Editing an antibody Fv against a Sporichthya ATP-binding protein

The target is an ATP-binding protein from Sporichthya, possibly a single domain of it: MKPRRPAAPRSFVSPFDRPPEVAAEPEVYELGDRVSHDSYGIGTVYALENGAAVTVDFSSGDKRRFTLPCAKLCRL

The starting Fv, with residues marked HC (heavy) or LC (light) and numbered sequentially along each chain: VH: QVQLVESGGGVVQPGRSLRLSCAASGFTISSYIMHWVRQAPGKGLEWVAVMWLNGDNKDYVDSVKGRFTISRDNSKNTLYLQMNRLRAEDTAVYYCARERMVPLGPRGIGGQYHIDVWGQGTTVTVSS VL: DIQMTQSPSSLSASVGDRVTITCRASQGVDNFLGWYQQKPGKAPKRLIYAASNLDSGVPSRFSGSGSGTEFTLTISSVQPEDFVTYYCLQNQITPYTFGGGTKVEIK

Modelled complex:
């Protein structure tokens, strides 16, 4: 799935309350983080590989590796 | 140069234990993902276990879960495989292997880890 | 678990022949696939990483292609030292799995 974060909530604020530009910010993952992958659903970060890759433990029991940055993967 | 040397193999009876060692030289073992891979006589390669960079994270092939434990001693730069309750089907040459990231493409962001260094293997025979 | 179906299990070739070995994954593994060569009595040696990238020092007659579920190792003109066994390995999903191997024999 692709729950892009919606535009940031308007804190009441400023004429700069435009929809947030969706930049592909690199996620910084930590062990135990809950994550979502567009194709594989929700999982938990199982292993970190010095910022180069992450292994995610999905509810199926599959531990799948992704190189970073990974646009289809985000922290929840 | 980078080298892995396995030891600790032997002939044991079913139900017994062995601990394999894999001494690393030319690199720091805790900076790499490490594996055990085995090959039964006349058979193909079978992946056995991985130790991730955080040494608390490990995974195993189903047939050895609960019986085998991968570990390392960073002060000795050595990887181990503790093998308990050995069975005849565990008979194999056991290799340790190093996995390192290899950058992909000119935009170089990311890369993939692939096994690049293997030891010479140590033979475990489980027979009555 | 990912099954890696490697074919053929053996083949015969003459020096100079083009040899093609395939691996099929039971589900997609992106390009997390390596090819390894193993001479009798020796540890395996990496040939190809990330499906298609030739390892340093490996002769250019070796090439890899494919992604997802279908992968191919090609030896464009097999040499006497190439009559050995080859394995693919997927390393995206644990347990990591090897193909069953392909023994390339002379003749």
């Amino acid at each position: 799935m692709k729950p892009r974060r919606p535009a940031a909530p308007r804190s009441f604020v400023s004429p700069f309350d435009r929809p947030p530009e969706v930049a592909a910010e690199p996620e910084v993952y930590e062990l135990g983080d809950r994550v979502s992958h567009d194709s594989y659903g929700i999982g938990t970060v199982y292993a970190l590989e010095n910022g180069a890759a992450v292994t995610v433990d999905f509810s199926s029991g599959d531990k799948r590796r992704f190189t970073l940055p990974c646009a289809k993967l985000c922290r929840l | 140069q980078v080298q892995l040397v396995e030891s600790g193999g032997g002939v044991v009876q079913p139900g017994r234990s062995l601990r394999l060692s894999c001494a690393a030289s030319g690199f720091t073992i805790s900076s790499y993902i490490m594996h055990w891979v085995r090959q039964a006589p006349g058979k193909g390669l079978e992946w056995v276990a991985v130790m991730w960079l955080n040494g608390d994270n490990k995974d195993y092939v189903d047939s050895v879960k609960g019986r085998f434990t991968i570990s390392r001693d960073n002060s000795k730069n050595t990887l181990y495989l503790q093998m308990n309750r050995l069975r005849a089907e565990d008979t194999a040459v056991y290799y340790c292997a190093r996995e390192r990231m290899v950058p992909l493409g000119p935009r170089g962001i990311g890369g993939q880890y692939h096994i690049d260094v293997w030891g010479q293997g140590t033979t475990v025979t489980v027979s009555s | 678990d990912i099954q890696m179906t490697q074919s053929p299990s053996s083949l015969s070739a003459s020096v100079g022949d083009r040899v093609t070995i395939t691996c099929r994954a039971s589900q997609g593994v992106d390009n997390f696939l390596g090819w390894y060569q193993q001479k009798p009595g020796k540890a395996p040696k990496r040939l190809i990483y990330a499906a298609s990238n030739l390892d340093s020092g490996v002769p250019s007659r070796f090439s890899g292609s494919g992604s997802g579920t279908e992968f191919t190792l090609t030896i464009s003109s097999v040499q006497p030292e190439d009559f050995v066994t080859y394995y693919c390995l997927q390393n995206q999903i644990t347990p990591y799995t090897f193909g069953g191997g392909t023994k390339v024999e002379i003749k």

All structures and effects on binding described here are computed predictions, not measurements.

1. What does HC W52→R do in CDR-H2, where the tryptophan lies against target Y46, A47, E49 and T55? Result: The variant is far inferior to the starting design by the score, and the model cannot place it reliably. Arginine could in principle pair with target E49, but probably cannot replace the broad ring covering these strand residues.

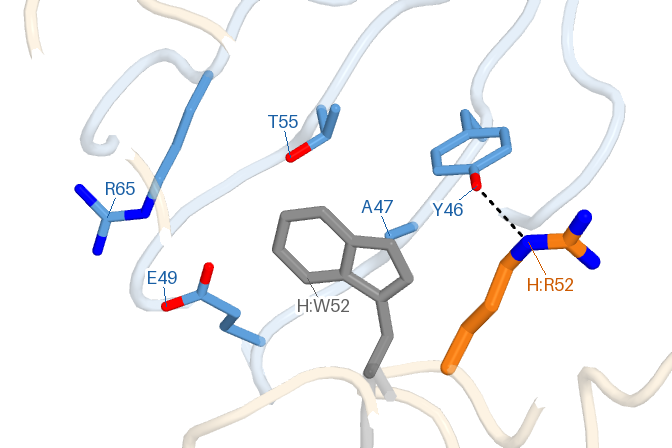
HC W52→R beside target Y46, A47, E49, T55 and R65, with the old side chain gray, the new one orange and the target blue. Each close-up shows one of several predicted models, with close polar atoms joined by dashes; the discussion ignores those that don't recur across predictions.

2. HC D59 in CDR-H2 forms a salt bridge with target K63, while HC G111 in CDR-H3 grazes target A52 and T67. How do HC D59→S and HC G111→A fare together? Result: The pair is expected to hurt binding and is dropped. The serine only brushes target Y46 and K63, and the alanine touches as lightly as glycine. The lost salt bridge is the likelier cause, though the edits are not tested separately.

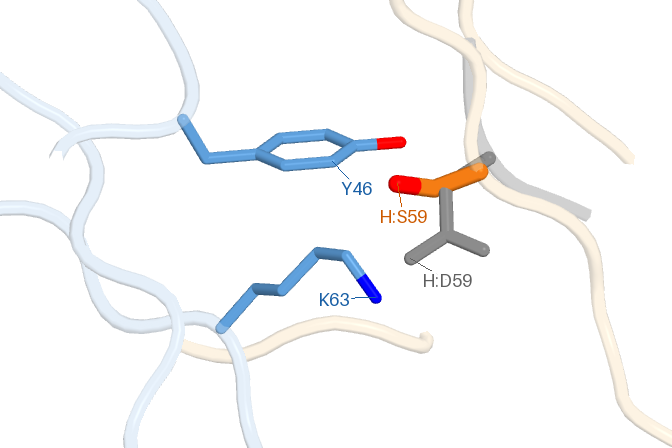
HC D59→S with target Y46 and K63.

3. What follows from HC N54→G, which removes a CDR-H2 side chain resting on target L31? Result: Predicted binding is about the same, and the incumbent, still the starting design, stays. Glycine makes no lasting contact, which suggests that touching target L31 contributes little.

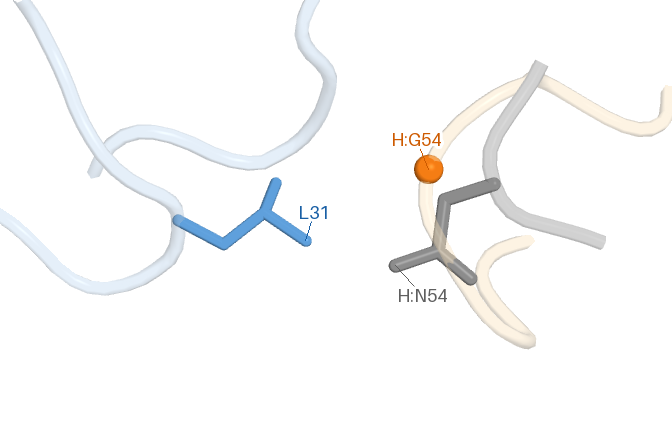
HC N54→G with target L31.

4. LC F32 in CDR-L1 sits against target R65 and F66. What happens with LC F32→T? Result: By the model, this variant is less likely to bind, so phenylalanine stays. Threonine has no stable hold on the target. The HC G111 backbone gains a hydrogen bond to target T67, but HC W52 loses target T55 and LC I93 loses target D62. A small polar side chain probably cannot fill the ring's space.

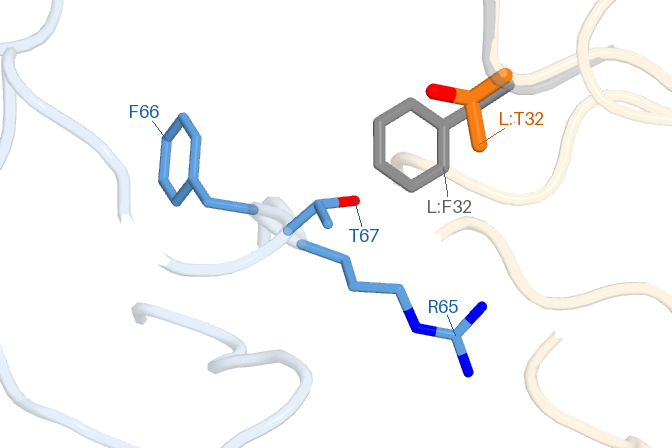
LC F32→T with target R65, F66 and T67.

5. LC Q92 in CDR-L3 nestles against target R64 and R65, hydrogen bonding to the first and to the backbone of the second. How does LC Q92→Y compare? Result: It is much inferior by the score and is discarded. No dependable bound arrangement emerges. Tyrosine likely cannot reproduce the amide's hydrogen bonds, and its bulk may disturb the backbone pairing.

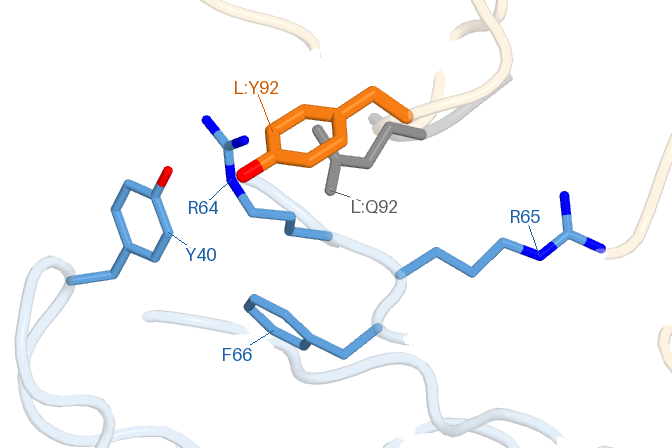
LC Q92→Y, overlaid on the incumbent's pose, with target Y40, R64, R65 and F66.

6. What if HC D59→Y replaces the partner of target K63 while LC F32→I replaces the ring on target R65 and F66? Result: Binding is far less likely, by the model, and neither edit is kept. The complex is too uncertain to read contacts from. Losing a charge pair and aromatic packing at once is a plausible reason, but each edit's share is unknown.

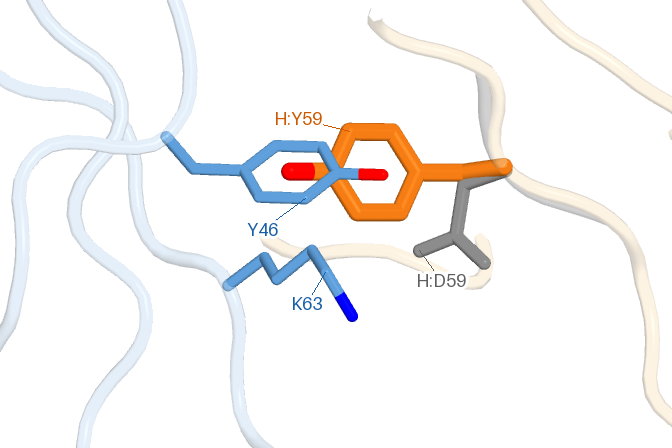
HC D59→Y, overlaid on the incumbent's pose, with target Y46 and K63.

7. LC G28 in CDR-L1 and LC N91 in CDR-L3 hydrogen bond through their backbones to target R64 and R65, respectively. What comes of LC G28→N with LC N91→D? Result: The variant is superior by the score and becomes the incumbent. Both backbone bonds persist, and LC N28 adds a hydrogen bond to target Y40. HC Y113 gains target A53, while HC W52 loses target T55. The new bond, the negative charge near target R65, or both may be responsible.

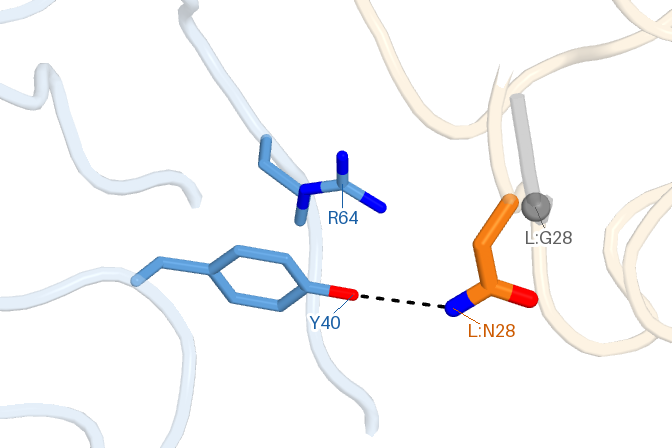
LC G28→N with target Y40 and R64.

8. HC D56 in CDR-H2 has no consistent contact with the target. What is the effect of HC D56→G? Result: The edit is expected to help binding and is carried forward. The contacts do not explain why: glycine gains none, LC N28 loses its bond to target Y40, and HC Y113 leaves target A53. Glycine may ease the loop's turn, or shedding the charge may matter.

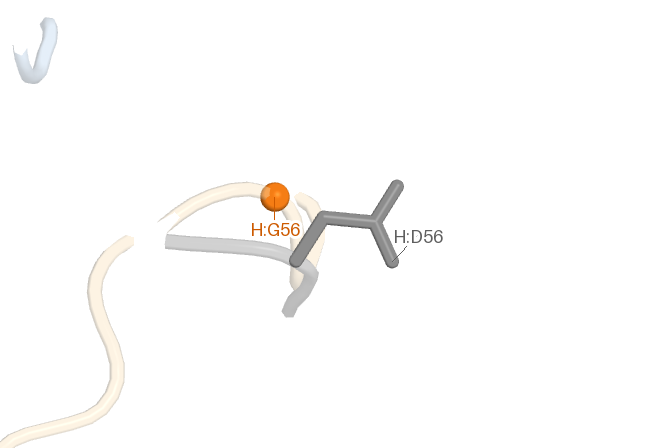
HC D56→G, with no target residue near enough to draw.

9. How does HC M101→Q fare in CDR-H3, where methionine leans on target A52? Result: The model rates it more likely to bind, making it the incumbent. Glutamine lies against target E49 instead. HC Y113 gives up its contacts with target E49 and R65, and LC I93 parts from target D62. A polar amide may suit the surroundings of that glutamate better than a greasy side chain does.

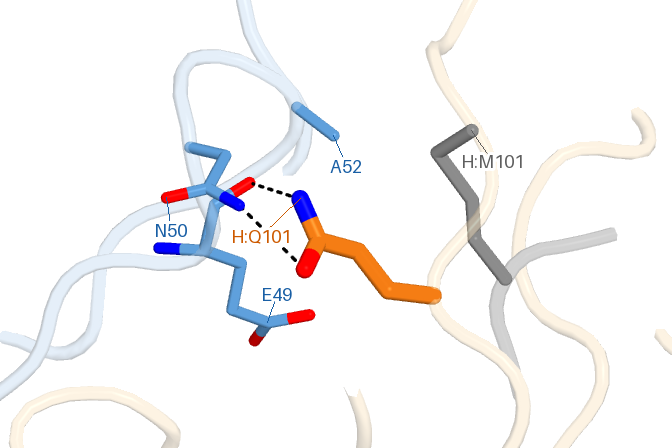
HC M101→Q with target E49, N50 and A52.

10. HC G111 now has no regular partner on the target. What does HC G111→I do? Result: The variant is level with the incumbent by the score and is not adopted. Isoleucine finds no partner either, which may be why. LC I93 regains target D62, while HC L104 loses target T67.

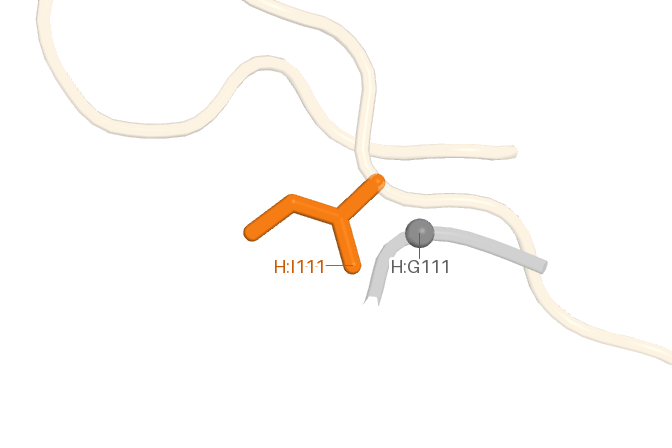
HC G111→I, with no target residue in drawing range.

11. What about HC Y113→L in CDR-H3, where tyrosine no longer holds the target steadily? Result: Expected binding hardly moves, and the incumbent remains. Leucine just skims target R65, and again LC I93 gains target D62 as HC L104 loses target T67. The ring seems dispensable at this stage.

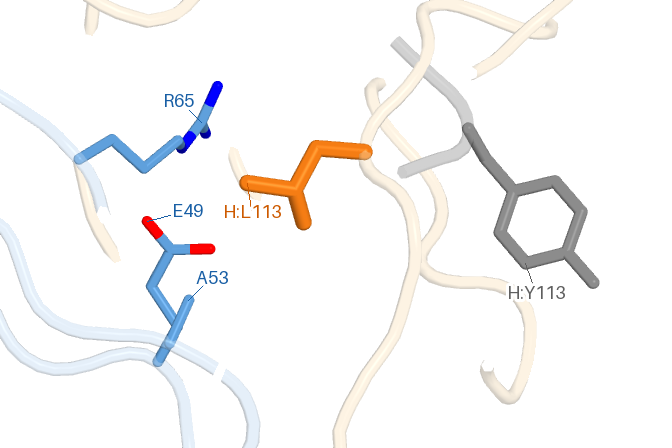
HC Y113→L with target E49, A53 and R65.

12. HC P106, also in CDR-H3, makes no sustained target contact. What follows from HC P106→I? Result: The model sees little difference, so proline stays. Isoleucine also fails to engage, and the same exchange of target T67 for D62 occurs elsewhere. This side chain probably lies outside the interface.

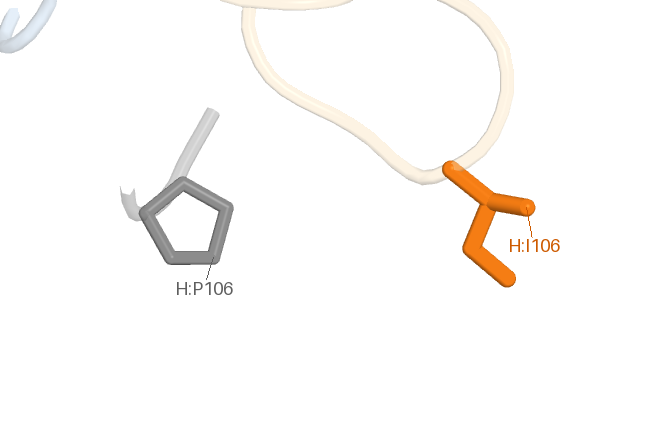
HC P106→I, with the earlier binder overlaid on the new pose and no target residue close enough to draw.

13. What happens when HC G111→I and HC Y113→L are combined, at two positions lacking firm target contacts? Result: Together they are superior by the score, and both enter the incumbent. HC I111 only grazes target T67, and HC L113 has no settled contact. However, HC V102 now packs against target E49 and A52 and hydrogen bonds to that glutamate through its backbone, while HC L53 loses target E49 and HC L104 loses target T67. Since neither edit is predicted to help alone, the pair probably acts by reseating CDR-H3.

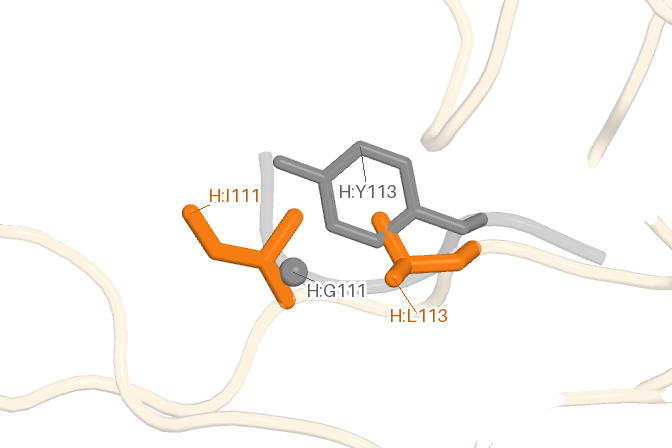
HC G111→I and HC Y113→L, with no target residue near enough to show.

14. How does LC Q92→W fare in place of the glutamine bonded to target R64 and R65? Result: It is expected to hurt binding severely, and glutamine is retained. The model finds no trustworthy placement. As with tyrosine, a large ring likely cannot fit this close, polar meeting with the target strand.

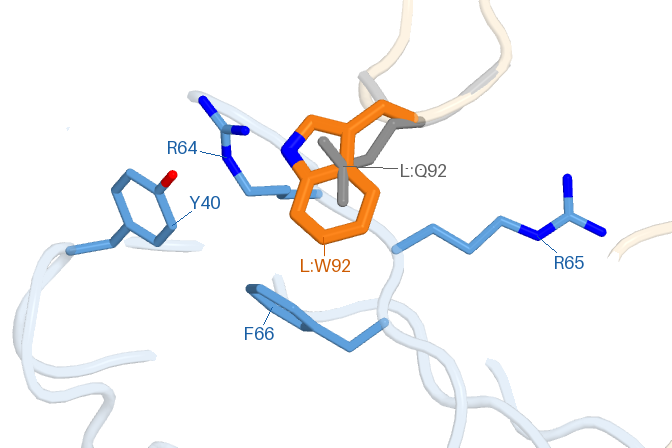
LC Q92→W, overlaid on the incumbent's pose, with target Y40, R64, R65 and F66.

15. LC I93 in CDR-L3 rests on target R64. What does LC I93→V change? Result: The variant is about as likely to bind, by the model, and the incumbent stands. Valine touches target D62 and R64, so the smaller branched side chain apparently serves equally well.

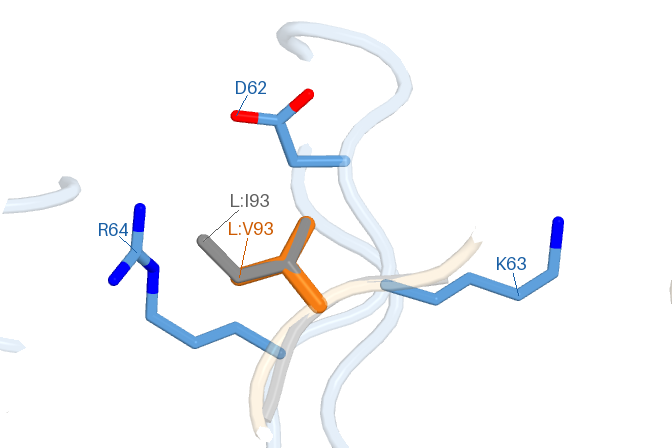
LC I93→V with target D62, K63 and R64.

The best design, far superior to the start by the score, carries HC D56→G, HC M101→Q, HC G111→I, HC Y113→L, LC G28→N and LC N91→D: VH: QVQLVESGGGVVQPGRSLRLSCAASGFTISSYIMHWVRQAPGKGLEWVAVMWLNGGNKDYVDSVKGRFTISRDNSKNTLYLQMNRLRAEDTAVYYCARERQVPLGPRGIGIQLHIDVWGQGTTVTVSS VL: DIQMTQSPSSLSASVGDRVTITCRASQNVDNFLGWYQQKPGKAPKRLIYAASNLDSGVPSRFSGSGSGTEFTLTISSVQPEDFVTYYCLQDQITPYTFGGGTKVEIK

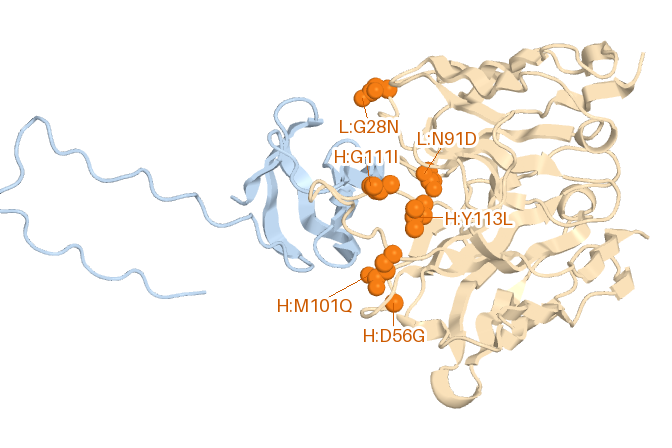
The final complex, with the target pale blue, the binder pale orange and side chains that differ from the start as orange spheres.

What does this target want from a binder? The predictions favor a polar grip on the basic strand running through target K63, R64 and R65. In the confidently modelled final complex, LC Q92 and LC T94 pair with its backbone, and LC Q27, LC N28 and LC Q92 hydrogen bond to target R64. Acidic side chains supply salt bridges, HC D59 to target K63 and both HC E99 and LC D91 to target R65. Aromatic rings are favored at HC W52, over target Y46 and A47, and at LC F32, over target R65, F66 and T67.

Around target E49 and N50, the predictions favor an amide at HC Q101 and backbone bonds from HC V102. They also favor HC G56 and the pairing of HC I111 with HC L113, which seem to act indirectly. They argue against large aromatics at LC Q92, against replacing HC W52 with arginine or LC F32 with threonine and, less certainly, against removing the charge of HC D59.